# Fitting a minibinder to a PadR-family protein

A tryptophan is the landmark of this site, on a helix of a PadR N-terminal domain-containing protein from the Terrabacteria group. The starting minibinder has three helices and lays its first across that side chain.

Target: MSSTRLLILGVLLKRQPIHGYDVRKELEIWHTGKWANIAYGSIYFALNKMASEGLAETISPEQIIENKKGPARIAYQVTEKGRQEFERLLDKAIWEYKPEFDSFHIALMFMNRISKDHLLGAFRHRINLLRADIESFKATADFNLFPVNSPHYLSENLRLFSARLEAELQWIEGMVGKLEQGLLF

Starting binder: GEEEELAALEQAKQTSVGMMRAALFFLPDDPRSPEGRRLQRIVDELARAAPRERLRTLARLAREQ

Modelled complex:
């Protein structure tokens, strides 16, 4: 929820005035559902709520003369209160430490209810997905999109993502070994 | 088998390129500048390349810089 608001405010600050449809399309093109846990169905609700809270304001179709041949669409821009909220949420995001656990962690509590062969199948499947992600994020992060003498921070987010997955890969490969040796059950 | 591996690699490409698109979007530079257009073309080529061909695509793009 706060991650969705932070990201939407960032998009507004960069591209305002912008229609809500285009905000959603940018987040979809970036595949933020996969790396930022964005629920695309919540974006319009979030925009409307931010407008009702005075963080954003709507621009009527009559004020957008270049769009009078297209369908009327609501455009948004950020208010001064919205700028302050962006800064607050960004600061909160940098300082906050909240390890997140998903249903996989919960499933590990119940490993004794799952057959060895089923666990091995599931873990090997997960290993293949982890390896694909690690390979892709490393390749994308290692490709320098900028001149050699212009270092940029942009690849570091991708490097962090792959580093976290490498730790999980090491752990789950060990689990497959333990299961194959009968050490867990 | 190989179809599942290719699907996983394609999804991983979409996700990592999507993150890079977001990063480029938030750069302060004008995306319509020559540098902004160059970066967008590179990312578009990476998105279109088949997953197993990405290394050749990256090597070619690196030489053109």
């Amino acid at each position: 929820m706060s991650s969705t608001r932070l990201l939407i405010l960032g998009v507004l600050l960069k591209r305002q005035p912008i229609h809500g449809y285009d905000v959603r399309k940018e987040l979809e093109i970036w595949h933020t559902g996969k790396w930022a846990n964005i629920a695309y169905g919540s974006i319009y609700f979030a925009l409307n709520k931010m407008a009702s809270e005075g963080l954003a304001e709507t621009i009527s179709p009559e004020q957008i003369i270049e769009n009078k041949k297209g369908p009327a669409r609501i455009a948004y821009q950020v208010t001064e209160k919205g700028r302050q909220e962006f800064e607050r949420l960004l600061d909160k995001a940098i300082w906050e430490y909240k390890p997140e656990f998903d249903s996989f962690h919960i499933a590990l509590m119940f490993m004794n209810r799952i057959s060895k062969d089923h666990l091995l199948g599931a873990f090997r499947h997960r290993i293949n997905l982890l390896r694909a992600d690690i390979e892709s994020f490393k390749a994308t992060a290692d490709f320098n999109l900028f001149p050699v003498n212009s270092p940029h921070y942009l690849s570091e987010n991708l490097r962090l993502f792959s580093a976290r997955l490498e730790a999980e890969l090491q752990w789950i490969e060990g689990m497959v070994g333990k299961l194959e040796q009968g050490l867990l059950f | 088998g190989e179809e599942e591996e290719l699907a996983a690699l394609e999804q991983a490409k979409q996700t990592s390129v999507g993150m890079m698109r977001a990063a480029l979007f938030f750069l302060p530079d004008d995306p319509r500048s020559p540098e902004g257009r160059r970066l967008q073309r590179i990312v578009d080529e990476l998105a279109r390349a088949a997953p197993r061909e990405r290394l050749r695509t990256l090597a070619r793009l690196a030489r053109e810089q």

Every structure and binding effect here is a computed prediction, not a measurement. Each step makes a substitution in the parent, the best binder so far.

## Step 1: L58Y

Binder Leu58, in helix 3, rests on target Phe143. Does L58Y improve or worsen predicted binding?

Result: Neither; it looks neutral, and the parent stays. Tyrosine keeps target Phe143 and reaches Ala139, but binder Arg38 loses a hydrogen bond to the target backbone. The changes may cancel.

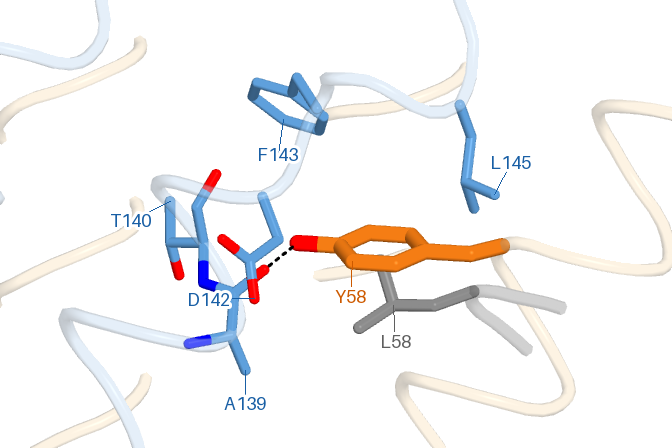
L58Y near target Ala139 and Phe143, with the old side chain gray, the new one orange and target residues blue. These views use one predicted model apiece and draw its polar contacts as dashes; only those that persist from model to model count as bonds in the text.

## Step 2: F26A

Binder Phe26, in helix 1, fits among target Leu7, Gly10, Val11, Lys14 and Trp30. Is F26A bad news for binding?

Result: Yes, predicted binding suffers, so leave it out. Alanine only grazes target Lys14, probably leaving a largely hydrophobic pocket empty.

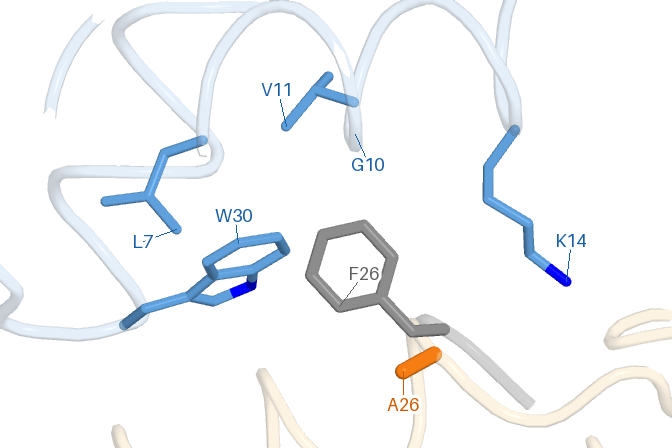
F26A with target Leu7, Val11, Lys14 and Trp30.

## Step 3: F26Q

Binder Phe26 again starts in the pocket lined by target Leu7, Val11 and Trp30. Is the F26Q variant's predicted binding stronger or weaker?

Result: Weaker, and phenylalanine stays. Glutamine just brushes target Lys14 and Tyr153. Although longer than alanine, this flexible, polar side chain seems a poor replacement for a hydrophobic ring.

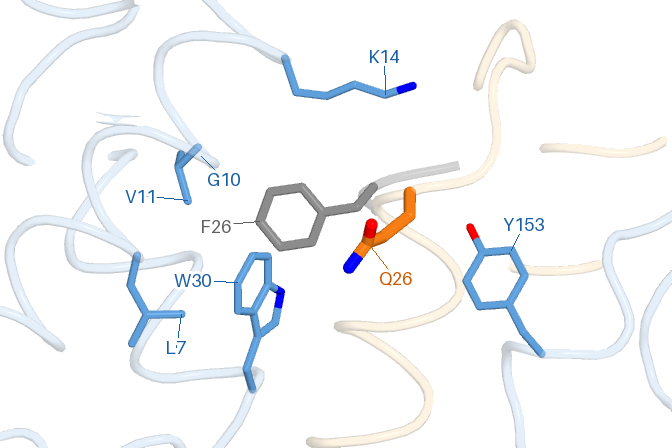
F26Q with target Leu7, Lys14, Trp30 and Tyr153.

## Step 4: P28I

Binder Pro28, in the loop after helix 1, has only glancing contact with target Lys14. Can you tell whether P28I improves or worsens binding?

Result: It improves predicted binding and gives a new parent. The backbone at binder position 28 now hydrogen-bonds to target Lys14, while that of Leu27 stops doing so. Binder Leu24 also meets target Phe146. Removing proline's constraint may let the loop settle better.

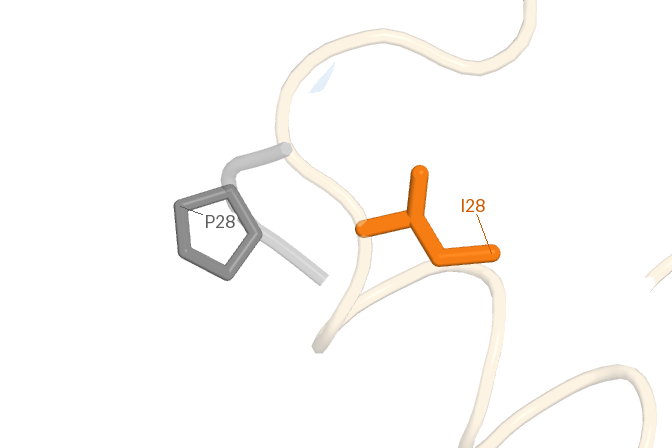
P28I, with the old binder laid onto the new pose and no target residue near enough to draw.

## Step 5: D29W

Binder Asp29, in the same loop, forms a salt bridge with target Lys14. Does D29W spell trouble for binding?

Result: Yes, modelled binding falls, so aspartate stays. Tryptophan hardly reaches the lysine, apparently giving up a charge pair without finding a surface to cover.

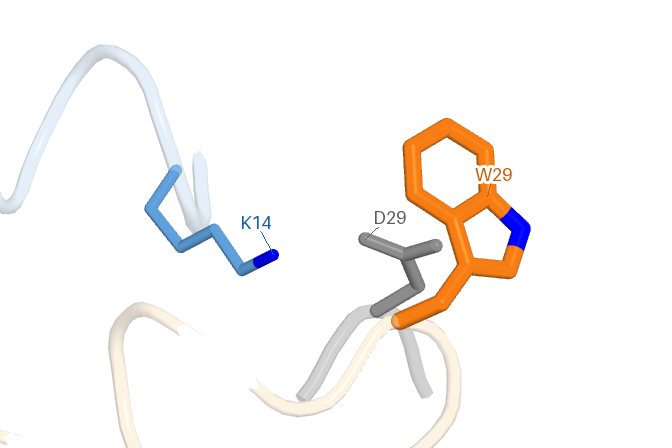
D29W beside target Lys14.

## Step 6: A22Y

Binder Ala22, in helix 1, lies against target Trp30 and Trp35. Pick the word for the A22Y variant's predicted binding: stronger or weaker?

Result: Weaker; the substitution is dropped. Tyrosine touches the same tryptophans, but binder Phe26 loses target Leu7. The extra bulk may lift the neighboring ring partly out of its pocket.

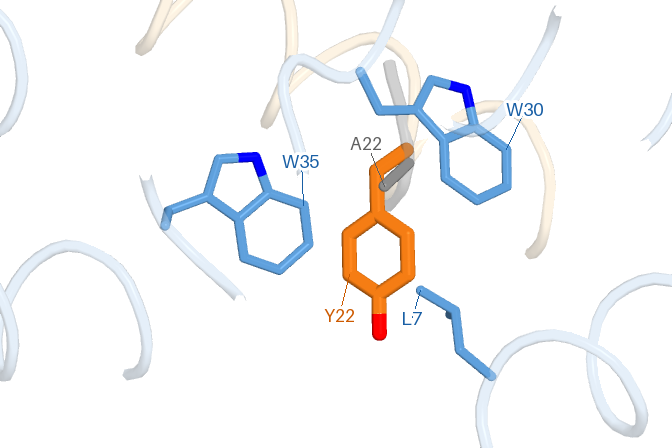
A22Y with target Leu7, Trp30 and Trp35.

## Step 7: L27I

Binder Leu27 ends helix 1 against target Phe146, Pro151 and Leu154. Does L27I improve or worsen binding?

Result: Neither, in the prediction, so the parent is unchanged. Isoleucine keeps target Leu154 and trades the others for His152, apparently an even exchange between similar hydrophobic side chains.

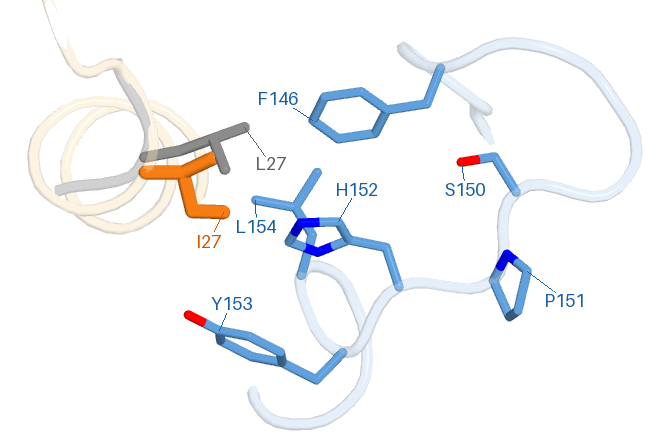
L27I with target Phe146, Pro151, His152 and Leu154.

## Step 8: L39F

Binder Leu39, in helix 2, touches target Leu145. Is L39F bad news for binding?

Result: No, the predicted news is neutral, and leucine stays. Phenylalanine adds target Pro147, but binder Leu24 loses target Phe146. The ring seems to fit without a net gain.

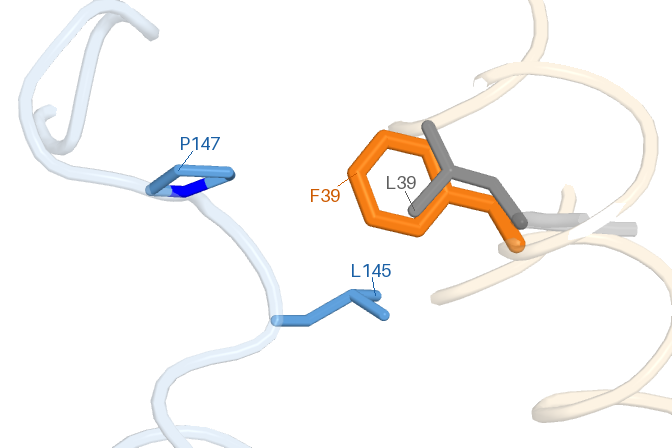
L39F with target Leu145 and Pro147.

## Step 9: F26Y

Binder Phe26 nestles against target Leu7, Gly10, Val11, Lys14 and Trp30, with a backbone hydrogen bond to Lys14. Should F26Y bind more strongly or more weakly?

Result: More weakly, by prediction, so it is set aside. Tyrosine hydrogen-bonds to the target backbone at Leu7 and Val11 but no longer packs against Leu7. Burying a hydroxyl may cost more than those bonds repay. Together with alanine and glutamine, this suggests a pocket that prefers a large, nonpolar occupant.

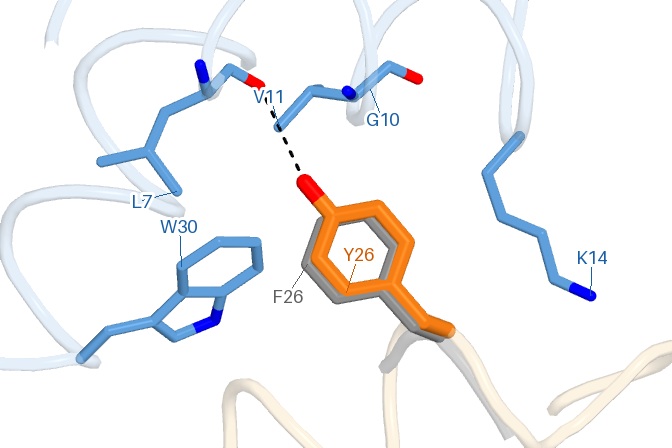
F26Y with target Leu7, Gly10, Val11, Lys14 and Trp30.

## Step 10: G18F

Binder Gly18, in helix 1, skims target Ile29, Trp30, His31 and Trp35. Can you tell whether G18F improves or worsens binding?

Result: It worsens predicted binding greatly and is discarded. The ring meets target Trp30 and His31, but binder Gln14 loses target His31 and binder Ser16 loses target Ser136. Glycine probably allows a close approach that a bulky side chain blocks.

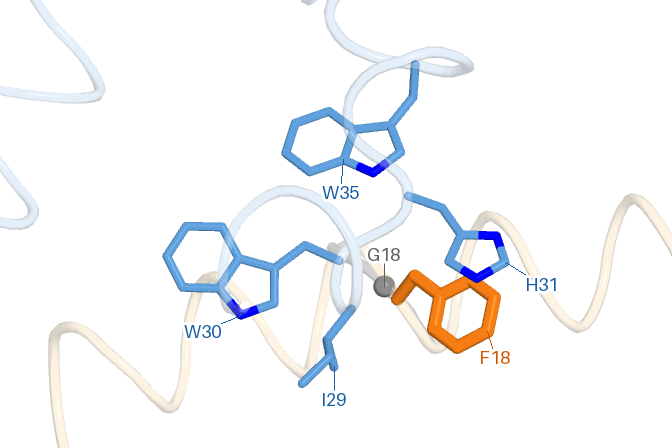
G18F with target Ile29, Trp30, His31 and Trp35.

## Step 11: Q65S

Binder Gln65, the final residue, lightly touches target Phe143, Asn144 and Leu145. Does Q65S spell trouble for binding?

Result: No, it is predicted to be neutral, and the parent stands. Serine makes no lasting target contact, suggesting that this chain end contributes little here.

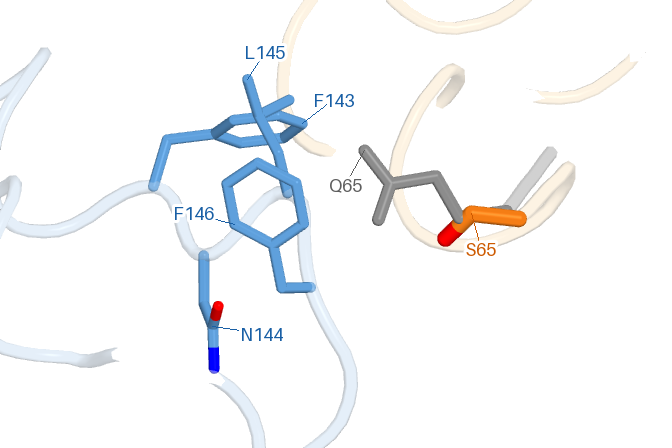
Q65S near target Phe143, Asn144 and Leu145.

## Step 12: Q14S

Binder Gln14, in helix 1, leans on target His31. Which word fits the Q14S variant's predicted binding: stronger or weaker?

Result: Weaker, so glutamine remains. Serine only brushes target His31 and Lys34 and is probably too short to cover the histidine ring.

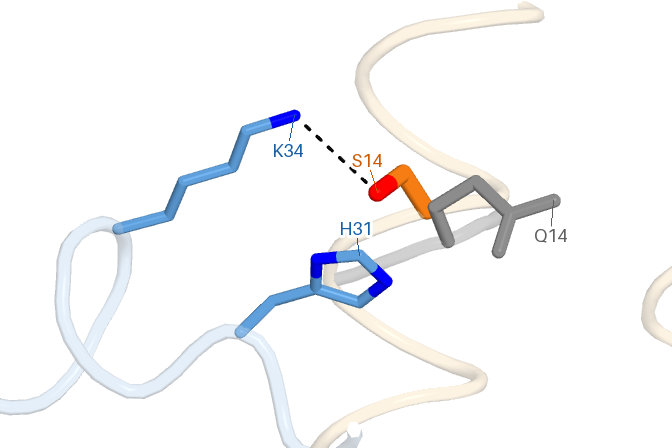
Q14S with target His31 and Lys34.

## Step 13: L24V

Binder Leu24, in helix 1, contacts target Leu145 and Phe146. Does L24V improve or worsen binding?

Result: Neither; predicted binding holds level, and leucine stays. Valine scarcely reaches target Leu145, but the backbone of binder Ile28 gains a hydrogen bond to target Arg15. Such adjustments may offset the lost packing.

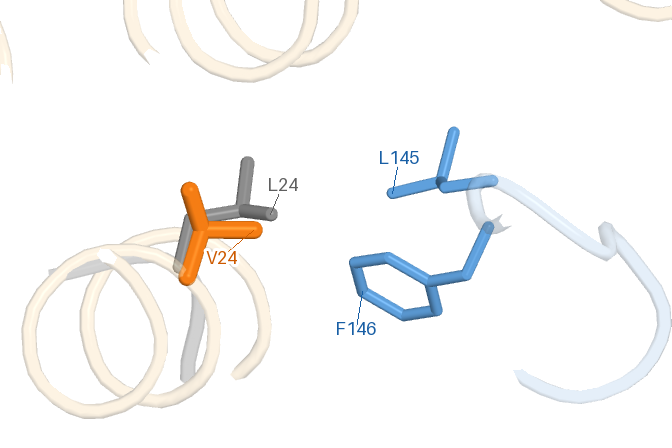
L24V with target Leu145 and Phe146.

## Step 14: R54A

Binder Arg54, in helix 3, hydrogen-bonds to target Ser136 and Thr140. Is R54A bad news for binding?

Result: No, good news: predicted binding rises, and this variant becomes the parent. Alanine has no persistent target contact, but binder Glu4 gains a backbone hydrogen bond to target Asn128, and binder Ala8 meets target Asn128 and Leu129. Removing the long, charged side chain may let the start of helix 1 sit closer.

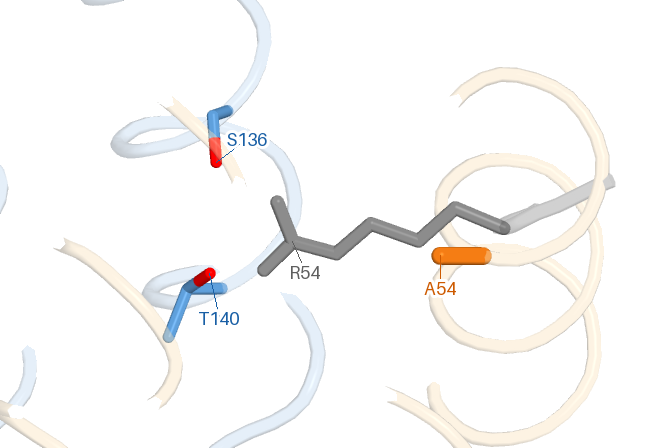
R54A near target Ser136 and Thr140.

## Step 15: R52K

Binder Arg52, also in helix 3, forms a salt bridge with target Glu135. Is the R52K variant's predicted binding stronger or weaker?

Result: Neither; about equal, so arginine stays. Lysine keeps the charge but holds no steady target contact. The bridge seems to be worth little, perhaps because water competes for it.

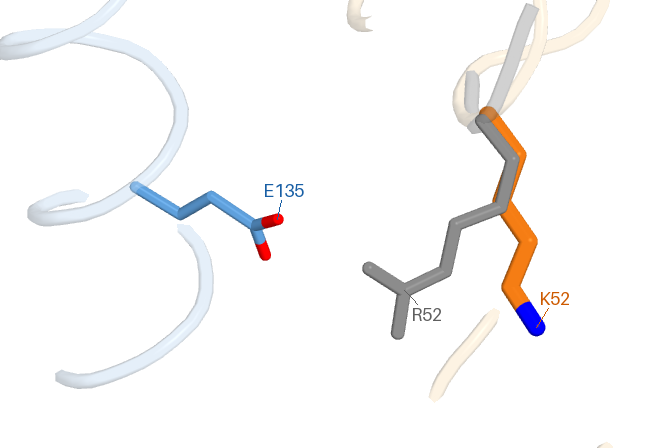
R52K near target Glu135.

## Step 16: L27N

Binder Leu27, at the end of helix 1, now rests on target Phe146 and Leu154. Can you tell whether L27N improves or worsens binding?

Result: It improves modelled binding and is carried forward. Asparagine keeps target Phe146 and both touches and hydrogen-bonds to Tyr153, while binder Met19 and Ala23 take over target Leu154. The amide probably helps by making a polar contact that neither leucine nor isoleucine side chains can offer.

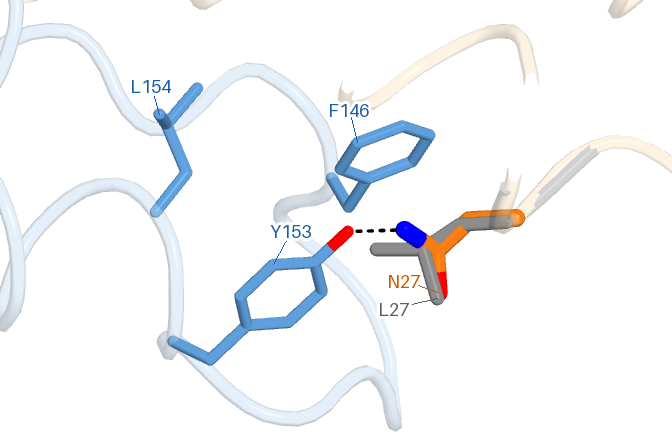
L27N with target Phe146, Tyr153 and Leu154.

## Step 17: L61I

Binder Leu61, in helix 3, sits against target Phe143. Does L61I spell trouble for binding?

Result: Yes, predicted binding drops, and the parent is kept. Isoleucine still touches target Phe143, but binder Leu39, Leu58 and Gln65 lose target Phe146, Thr140 and Phe143, respectively. Branching next to the backbone may disturb how helix 3 packs.

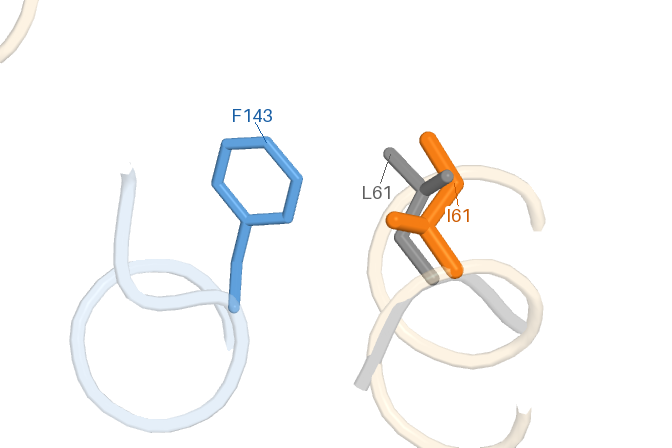
L61I beside target Phe143.

## The resulting design

The best design carries P28I+R54A+L27N. Its predicted binding is far better than the starting binder's, and its interface is modelled with confidence.

Final binder: GEEEELAALEQAKQTSVGMMRAALFFNIDDPRSPEGRRLQRIVDELARAAPREALRTLARLAREQ

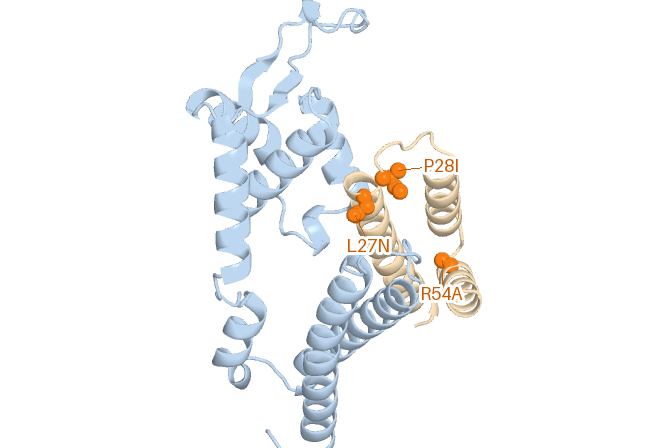
The final complex, with the target pale blue, the binder pale orange and the changed side chains as orange spheres.

## What this target wants from a binder

The predictions favor an interface carried by helix 1. Keep binder Phe26 in the pocket formed by target Leu7, Gly10, Val11, Lys14 and Trp30, where smaller or more polar replacements all fare worse. Binder Gly18 and Ala22 appear to need to stay small against target Trp30 and Trp35, while binder Gln14 needs its reach to target His31. Binder Met19 and Phe25 supply further hydrophobic contact, though neither is tested here.

Where that helix ends, the predictions favor binder Asn27 bonding to target Tyr153, isoleucine over proline at 28, and Asp29 pairing with target Lys14. In helix 3, they favor a small residue at binder position 54 and leucine at 61, against target Phe143. Binder positions 24, 39, 52, 58 and 65 tolerate the substitutions tried.

Avoid crowding the target's tryptophans, and do not judge a substitution by hydrogen bonds alone: Tyr26 adds them and weakens predicted binding, while Ala54 gives them up and strengthens it.